Biochemist: The target is a BTB domain-containing protein from Caenorhabditis auriculariae.

Its sequence is: MVFDCTVTLNVGGQLFYTRRSTLANRGENELYKIYSGQTMAESNGTYFIDRDPTLFRYILNYLRDGRVIFPDDPLIMAQLFQEAKALGLEELAEKISLSSKNATGYHDFKF

The starting nanobody, numbered sequentially, is: EVQLVESGGGVVQPGGSLRLSCVASRIIIRDSPFAWYRQTPGNQRDWLATIFPDGSVLYADSVKGRFTVSRDNAKNTVYLQMNSLRPEDTALYYCRDINYEYWGQGTLVTVSS

A model of the two together, with the target as the first chain:
């Protein structure tokens, strides 16, 4: 049996849509708590995440695919590390912290 | 219209046991995860446990080892078995279908000497 519905995430005022099962894909973290019912929705049915939305698409792609591609830009890497730590995505945060500059100009993390 | 009805609450001594029931209508519980919560006056609802369609259960640390969640698909009912009850377990207990924001009206559990 497939248990899966669409959830609406409000990340710092920007809405993101994903399947509930996507939030379970990378073990226990702050997004997994939405999946399991530990975090309750706001009265309007959306789940508020008090984070900056700018890099959240990378977080969702990591959860969706176990893979994420992003620019080899020191600021983006630092900010994405900060978001990964805040959301309890320790495997992603660790891989960012161990990365060095890449001649291709981007990182392609596979998990 | 989907309805969830909690029952089985009551007054019990510390150390006692109660079994709560959550009877669902107009949905099939086998396909959805269900969770139990409790609420004391003036506070937000606290999550206690979630039972998933595959039968696995996740418990909050505060109730692990004392509370057990089970499901009877033939009766379309989710249960919360509460053992070793303490005064701090006094609360209004709710069940919820996590896929859909359906809540029951709650059943009151009072643990007092």
């Amino acid at each position: 049996m497939v248990f899966d519905c669409t959830v609406t995430l409000n990340v710092g005022g920007q809405l993101f849509y994903t399947r509930r099962s996507t939030l379970a894909n990378r073990g226990e973290n702050e997004l997994y708590k939405i999946y399991s019912g530990q975090t309750m929705a706001e009265s309007n049915g959306t789940y508020f995440i008090d984070r900056d939305p700018t890099l959240f698409r990378y977080i969702l792609n990591y959860l969706r695919d176990g893979r994420v591609i992003f620019p080899d830009d020191p600021l983006i890497m630092a900010q994405l590390f900060q978001e990964a730590k805040a959301l309890g995505l320790e495997e992603l945060a660790e891989k960012i912290s161990l990365s060095s500059k890449n001649a291709t100009g981007y990182h392609d993390f596979k998990f | 219209e989907v309805q969830l009805v909690e029952s089985g609450g009551g007054v019990v001594q510390p150390g006692g046991s109660l079994r709560l029931s959550c009877v669902a209508s107009r949905i099939i519980i086998r396909d959805s995860p269900f969770a139990w919560y409790r609420q004391t006056p003036g506070n937000q609802r606290d999550w206690l446990a979630t039972i998933f369609p595959d039968g696995s259960v996740l418990y909050a640390d505060s109730v692990k080892g004392r509370f057990t969640v089970s499901r009877d698909n033939a009766k379309n009912t989710v249960y919360l078995q509460m053992n070793s009850l303490r005064p701090e377990d006094t609360a209004l207990y709710y069940c919820r279908d996590i896929n859909y924001e359906y809540w029951g009206q709650g059943t009151l559990v009072t643990v007092s000497s």

Structural biologist: All structures and binding outcomes here are computed predictions, not measurements.

Biochemist: What do I98S and N99K do in the binder's CDR3?

Structural biologist: They are predicted to destabilize the complex greatly. Originally, I98 lies against target R20, S36 and G37, its backbone hydrogen-bonding to R20, while N99 meets target C5. The variant has no reliable placement. Lost bulk or added positive charge near R20 could be responsible.

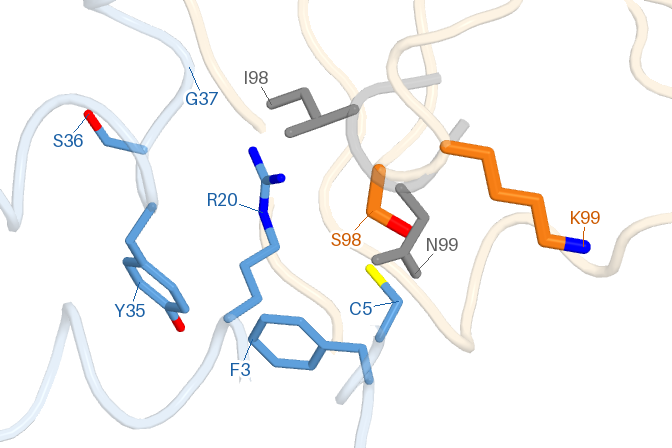
I98S and N99K near target C5, R20, S36 and G37, with old side chains gray, new ones orange and target residues blue. These views use one predicted model apiece and draw its polar contacts as dashes; the text counts only contacts that most of the models share.

Biochemist: And R30I in CDR1 with L58Y in CDR2?

Structural biologist: The modelled interface deteriorates sharply. R30 only grazes target M1, and L58 skims target E28, Y32, S36 and Q38. Such light contacts don't explain why the variant cannot be placed confidently.

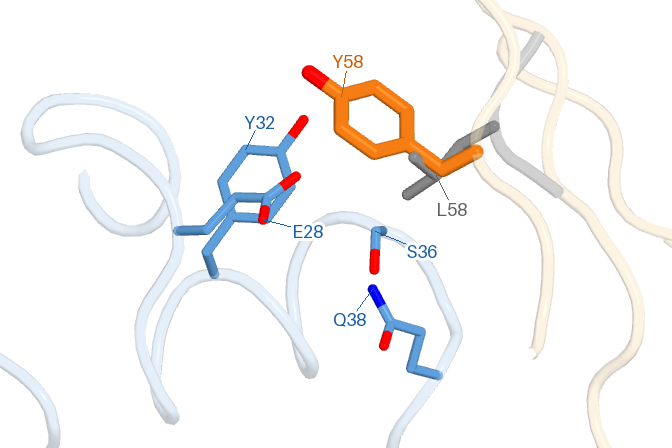
L58Y beside target E28, Y32, S36 and Q38.

Biochemist: What about P53T alone, in CDR2?

Structural biologist: The modelled interaction is essentially unchanged. Proline rests on target F3, whereas threonine finds no lasting partner. CDR3 loses some contacts and gains others, including a salt bridge from E101 to target R20, which may compensate. Proline stays.

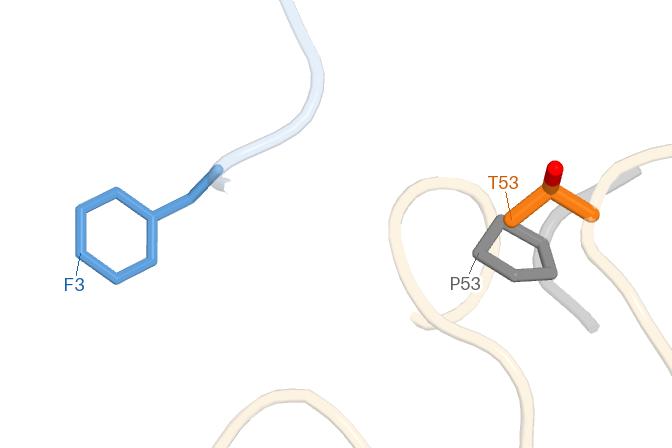
P53T beside target F3.

Biochemist: Suppose R30G, T50R and P53G come together?

Structural biologist: The modelled interaction gets much weaker, with no dependable pose. In the starting CDR2, T50 hydrogen-bonds to the backbone of target S36. Arginine may be too long there, and the glycines may loosen their loops, but these effects can't be separated.

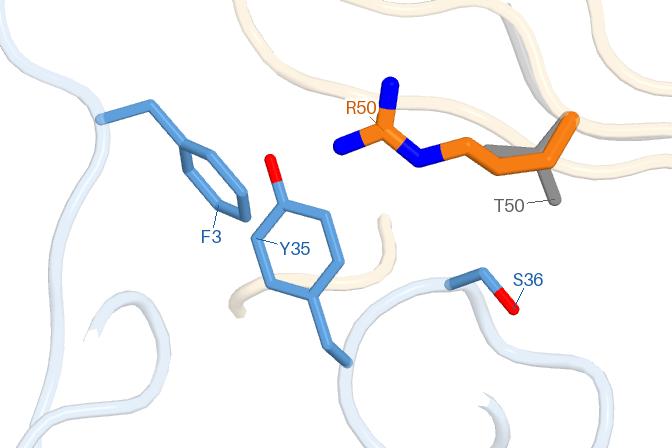
T50R overlaid on the earlier pose, near target F3, Y35 and S36.

Biochemist: How about D31Y in CDR1 and R96K in CDR3?

Structural biologist: The modelled interface improves, making this the best design so far. D31 hardly reaches target M1 and F3, whereas Y31 packs against M1 and forms a backbone-to-backbone hydrogen bond with F3. K96 gives up R96's hydrogen bond to target Y47, but no longer holds a positive charge close to target R20. Added packing, reduced repulsion or both may help.

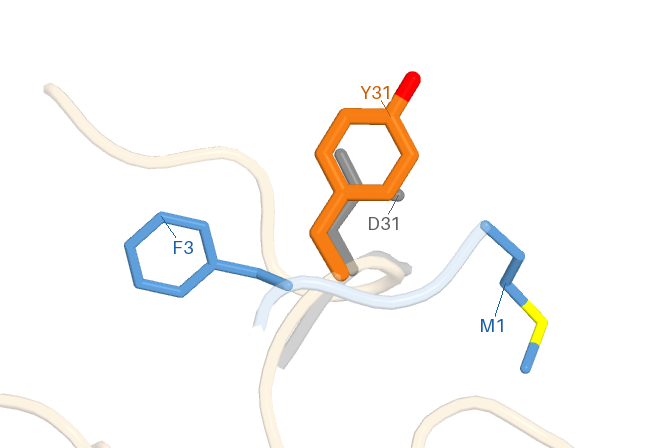
D31Y beside target M1 and F3.

Biochemist: From there, what do L58N and the CDR3 edit E101V do?

Structural biologist: They are predicted to destabilize the complex severely. N58 gains a hydrogen bond to target Y32, while V101, like the glutamate, only brushes target G45. The contacts don't account for so large a loss.

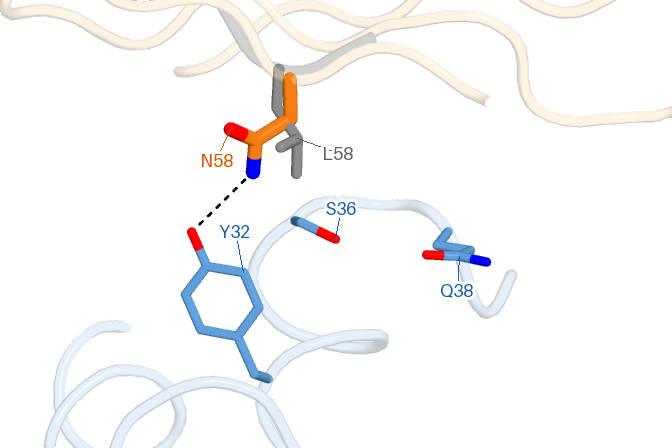
L58N near target Y32, S36 and Q38.

Biochemist: And P53I and D54F in CDR2, with N99I?

Structural biologist: The modelled interface deteriorates badly, and the pose shifts. N99 packs against target F3 and C5 and hydrogen-bonds to target R20, a bond isoleucine's side chain cannot make. The backbone bonds from binder Y31 and I98 also disappear, and neither new CDR2 side chain engages the target.

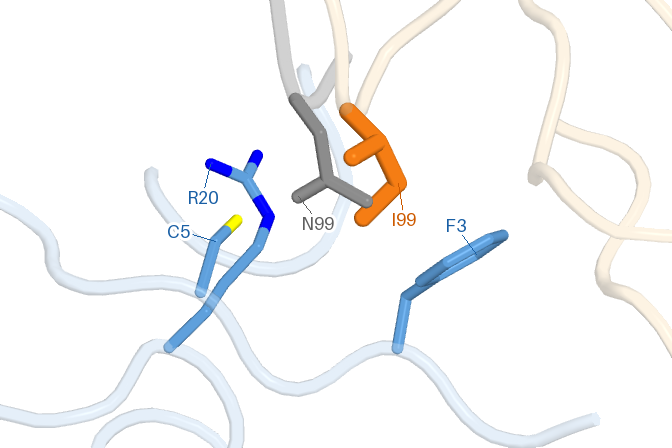
N99I near target F3, C5 and R20.

Biochemist: What does I98Q do by itself?

Structural biologist: Predicted stability stays about level, so isoleucine remains. Glutamine keeps the backbone bond to target R20 and lies against target S36 and G37, although binder N99 loses its bond to R20. Position 98 apparently tolerates a polar side chain of this size.

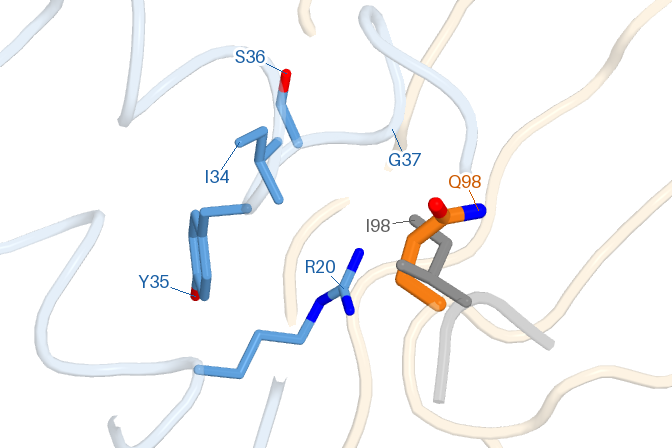
I98Q near target R20, S36 and G37.

Biochemist: What about Y31V, T50H and I98Y, one in each CDR?

Structural biologist: The modelled interaction becomes far weaker, leaving no trustworthy pose. All three original residues make hydrogen bonds, to target F3, S36 and R20 respectively. Rings at 50 and 98 might crowd the surface around S36, but no single edit can be blamed.

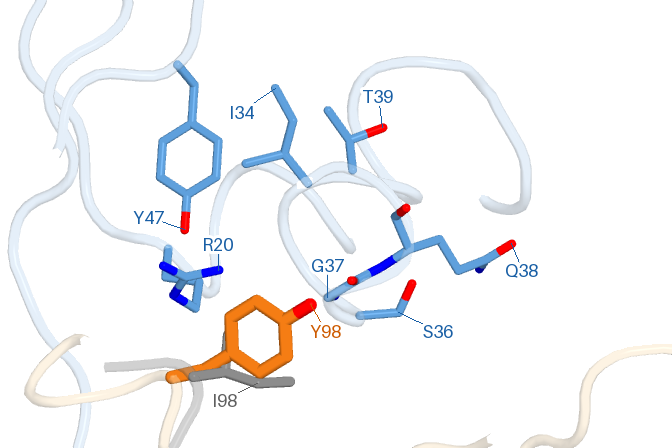
I98Y overlaid on the earlier pose, near target R20, S36, G37 and Y47.

Biochemist: How does L58E fare with E101D?

Structural biologist: The pair is predicted to destabilize the complex. E58 hydrogen-bonds to target Y32 and Q38, but sits near the like charge of target E28. Repulsion and the cost of stripping water from a carboxylate may outweigh those bonds. D101 makes only faint contact.

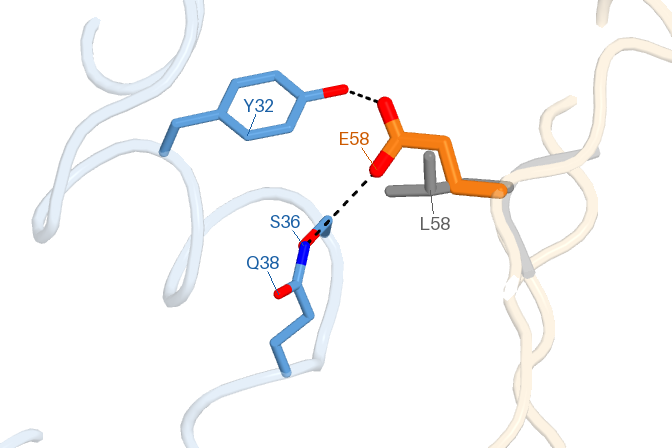
L58E near target Y32, S36 and Q38.

Biochemist: And I98F alone?

Structural biologist: The modelled interaction gets weaker. Phenylalanine still lies against target R20 and G37, but the backbone bond to R20 goes, as do the bonds from binder N99 to R20 and binder Y31 to target F3. A new E101 salt bridge to R20 doesn't make up the difference. The rigid ring probably disturbs how the loop sits.

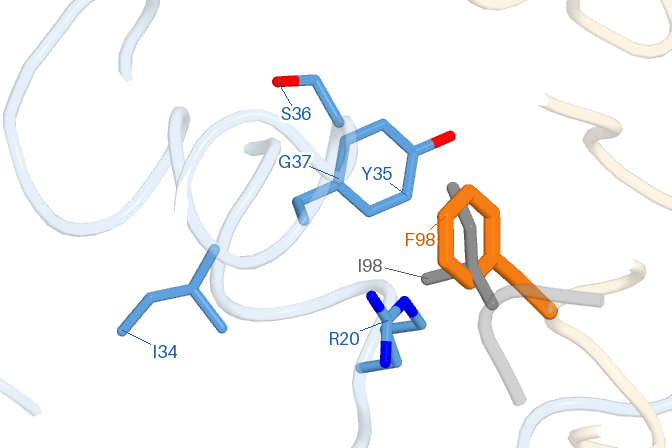
I98F near target R20, S36 and G37.

Biochemist: What happens with S32V and P33D in CDR1, plus I98L?

Structural biologist: Together they are predicted to stabilize the complex, and all three enter the best design so far. Where P33 has no lasting contact, D33 forms a salt bridge with target R20. L98 preserves the backbone bond to R20 and rests on target S36 and G37, while V32 stays out of contact. Some contacts go, including binder Y31's backbone bond. The charge pairing is a plausible source of the gain, though it isn't isolated.

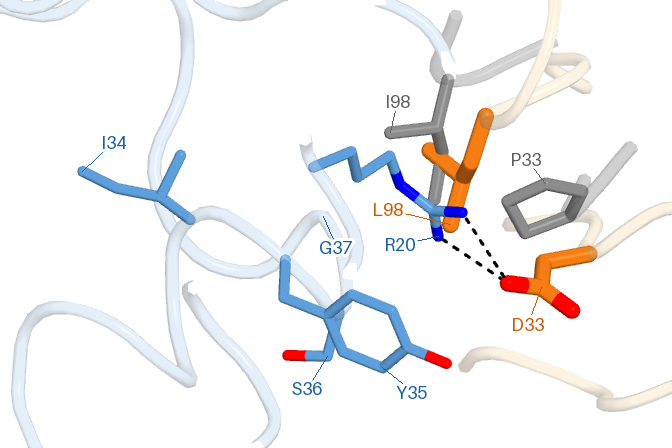
I98L and P33D near target R20, Y35, S36 and G37.

Biochemist: On that background, what does E101Q do?

Structural biologist: The modelled interaction gets stronger, so glutamine is carried forward. E101 just reaches target Y47, and Q101 lightly touches target C5, R20 and Y47. The edit removes a charge while keeping size and polarity, but these slight contacts don't explain the benefit.

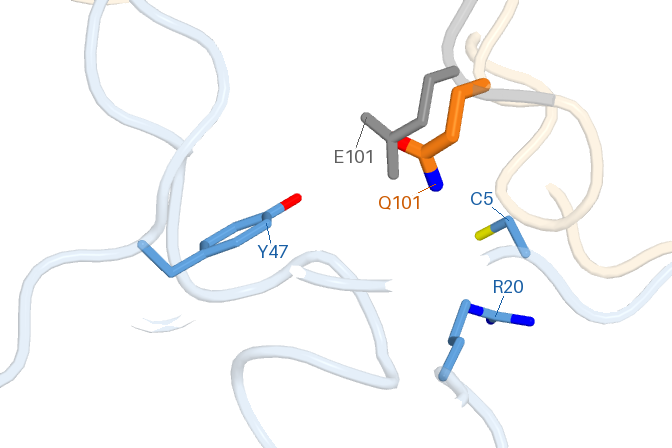
E101Q near target C5, R20 and Y47.

Biochemist: What about Y31W and D33E, with Y100A in CDR3?

Structural biologist: The modelled interface deteriorates greatly. E33 retains aspartate's salt bridge to target R20 and hydrogen bond to target Y35, and W31 leans on target M1 instead of V2. Alanine loses Y100's packing against target F3, and binder L58 loses its packing against target Y32. Those nonpolar losses may matter, though the edits are confounded.

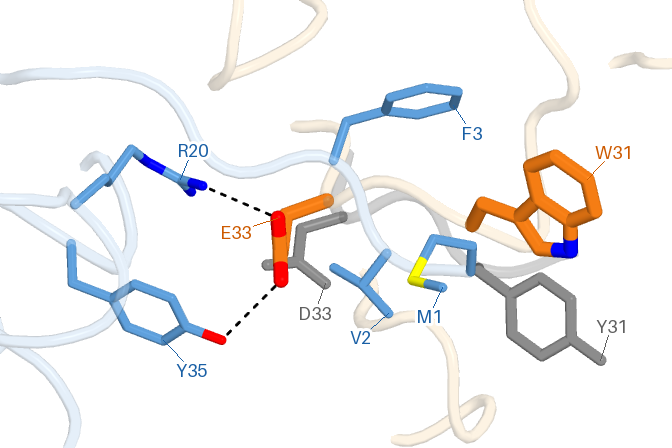
D33E and Y31W near target M1, V2, R20 and Y35.

Biochemist: And F52T in CDR2 with Q101K?

Structural biologist: These are predicted to destabilize the complex by a wide margin. F52 packs against target Y35, which threonine scarcely reaches. K101 gains contact with target C5 and a hydrogen bond to target T6's backbone. Losing the ring may cost more, or lysine's charge may be unwelcome in R20's neighbourhood.

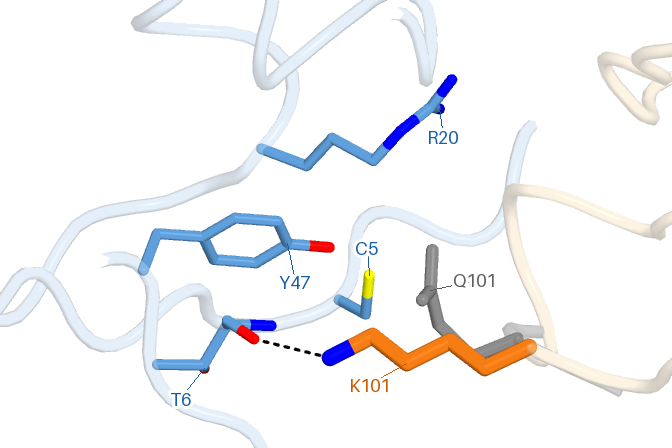
Q101K near target C5, T6, R20 and Y47.

Biochemist: How do Y31D, D33V and F52L fare?

Structural biologist: The modelled interaction weakens. D31 still meets target V2, but valine cannot reproduce D33's bonds to target R20 and Y35, and L52 only skims Y35. The looser hold on those two residues is a likely cause.

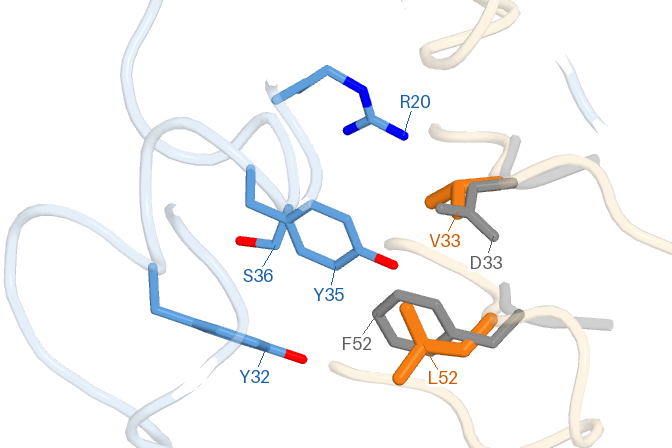
D33V and F52L near target R20, Y32, Y35 and S36.

Biochemist: Which design is best overall?

Structural biologist: The one carrying D31Y, S32V, P33D, R96K, I98L and E101Q. Its modelled interaction is far stronger than the starting design's, and its interface is predicted with confidence.

Its sequence is: EVQLVESGGGVVQPGGSLRLSCVASRIIIRYVDFAWYRQTPGNQRDWLATIFPDGSVLYADSVKGRFTVSRDNAKNTVYLQMNSLRPEDTALYYCKDLNYQYWGQGTLVTVSS

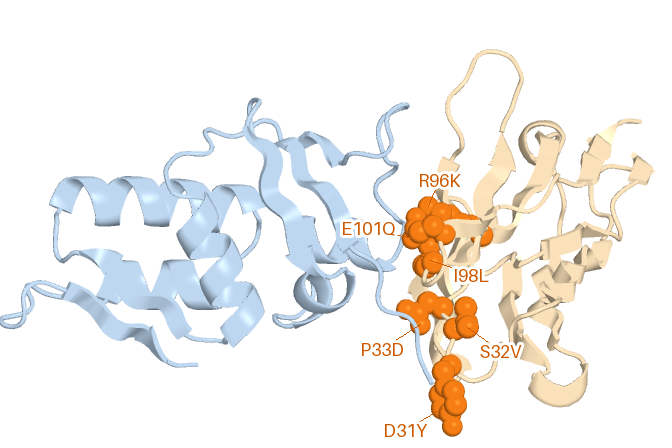
The whole final complex, with the target pale blue, the binder pale orange and side chains that differ from the start as orange spheres.

Biochemist: So what does this target want from a binder?

Structural biologist: The predictions favor meeting target R20 with an aspartate at binder position 33, which also bonds to target Y35, and with a backbone hydrogen bond from position 98. Leucine, isoleucine and glutamine all preserve that bond. At 101, neutral glutamine is preferred to glutamate.

The favored design also sets aromatic rings against the target: Y31 on V2, Y100 on F3 and F52 on Y35. L58 adds nonpolar contact with target Y32, while the small polar T50 and N99 bond to the target backbone at S36 and F3. Framework residues Y37, W47 and W103, never varied, cover target G37, Q38 and M40.

The predictions disfavor an aromatic ring at 98. More tentatively, since the evidence comes from combined edits, they argue against positive charge near target R20, negative charge near target E28, bulk at binder position 50, and removing the rings at 52 and 100.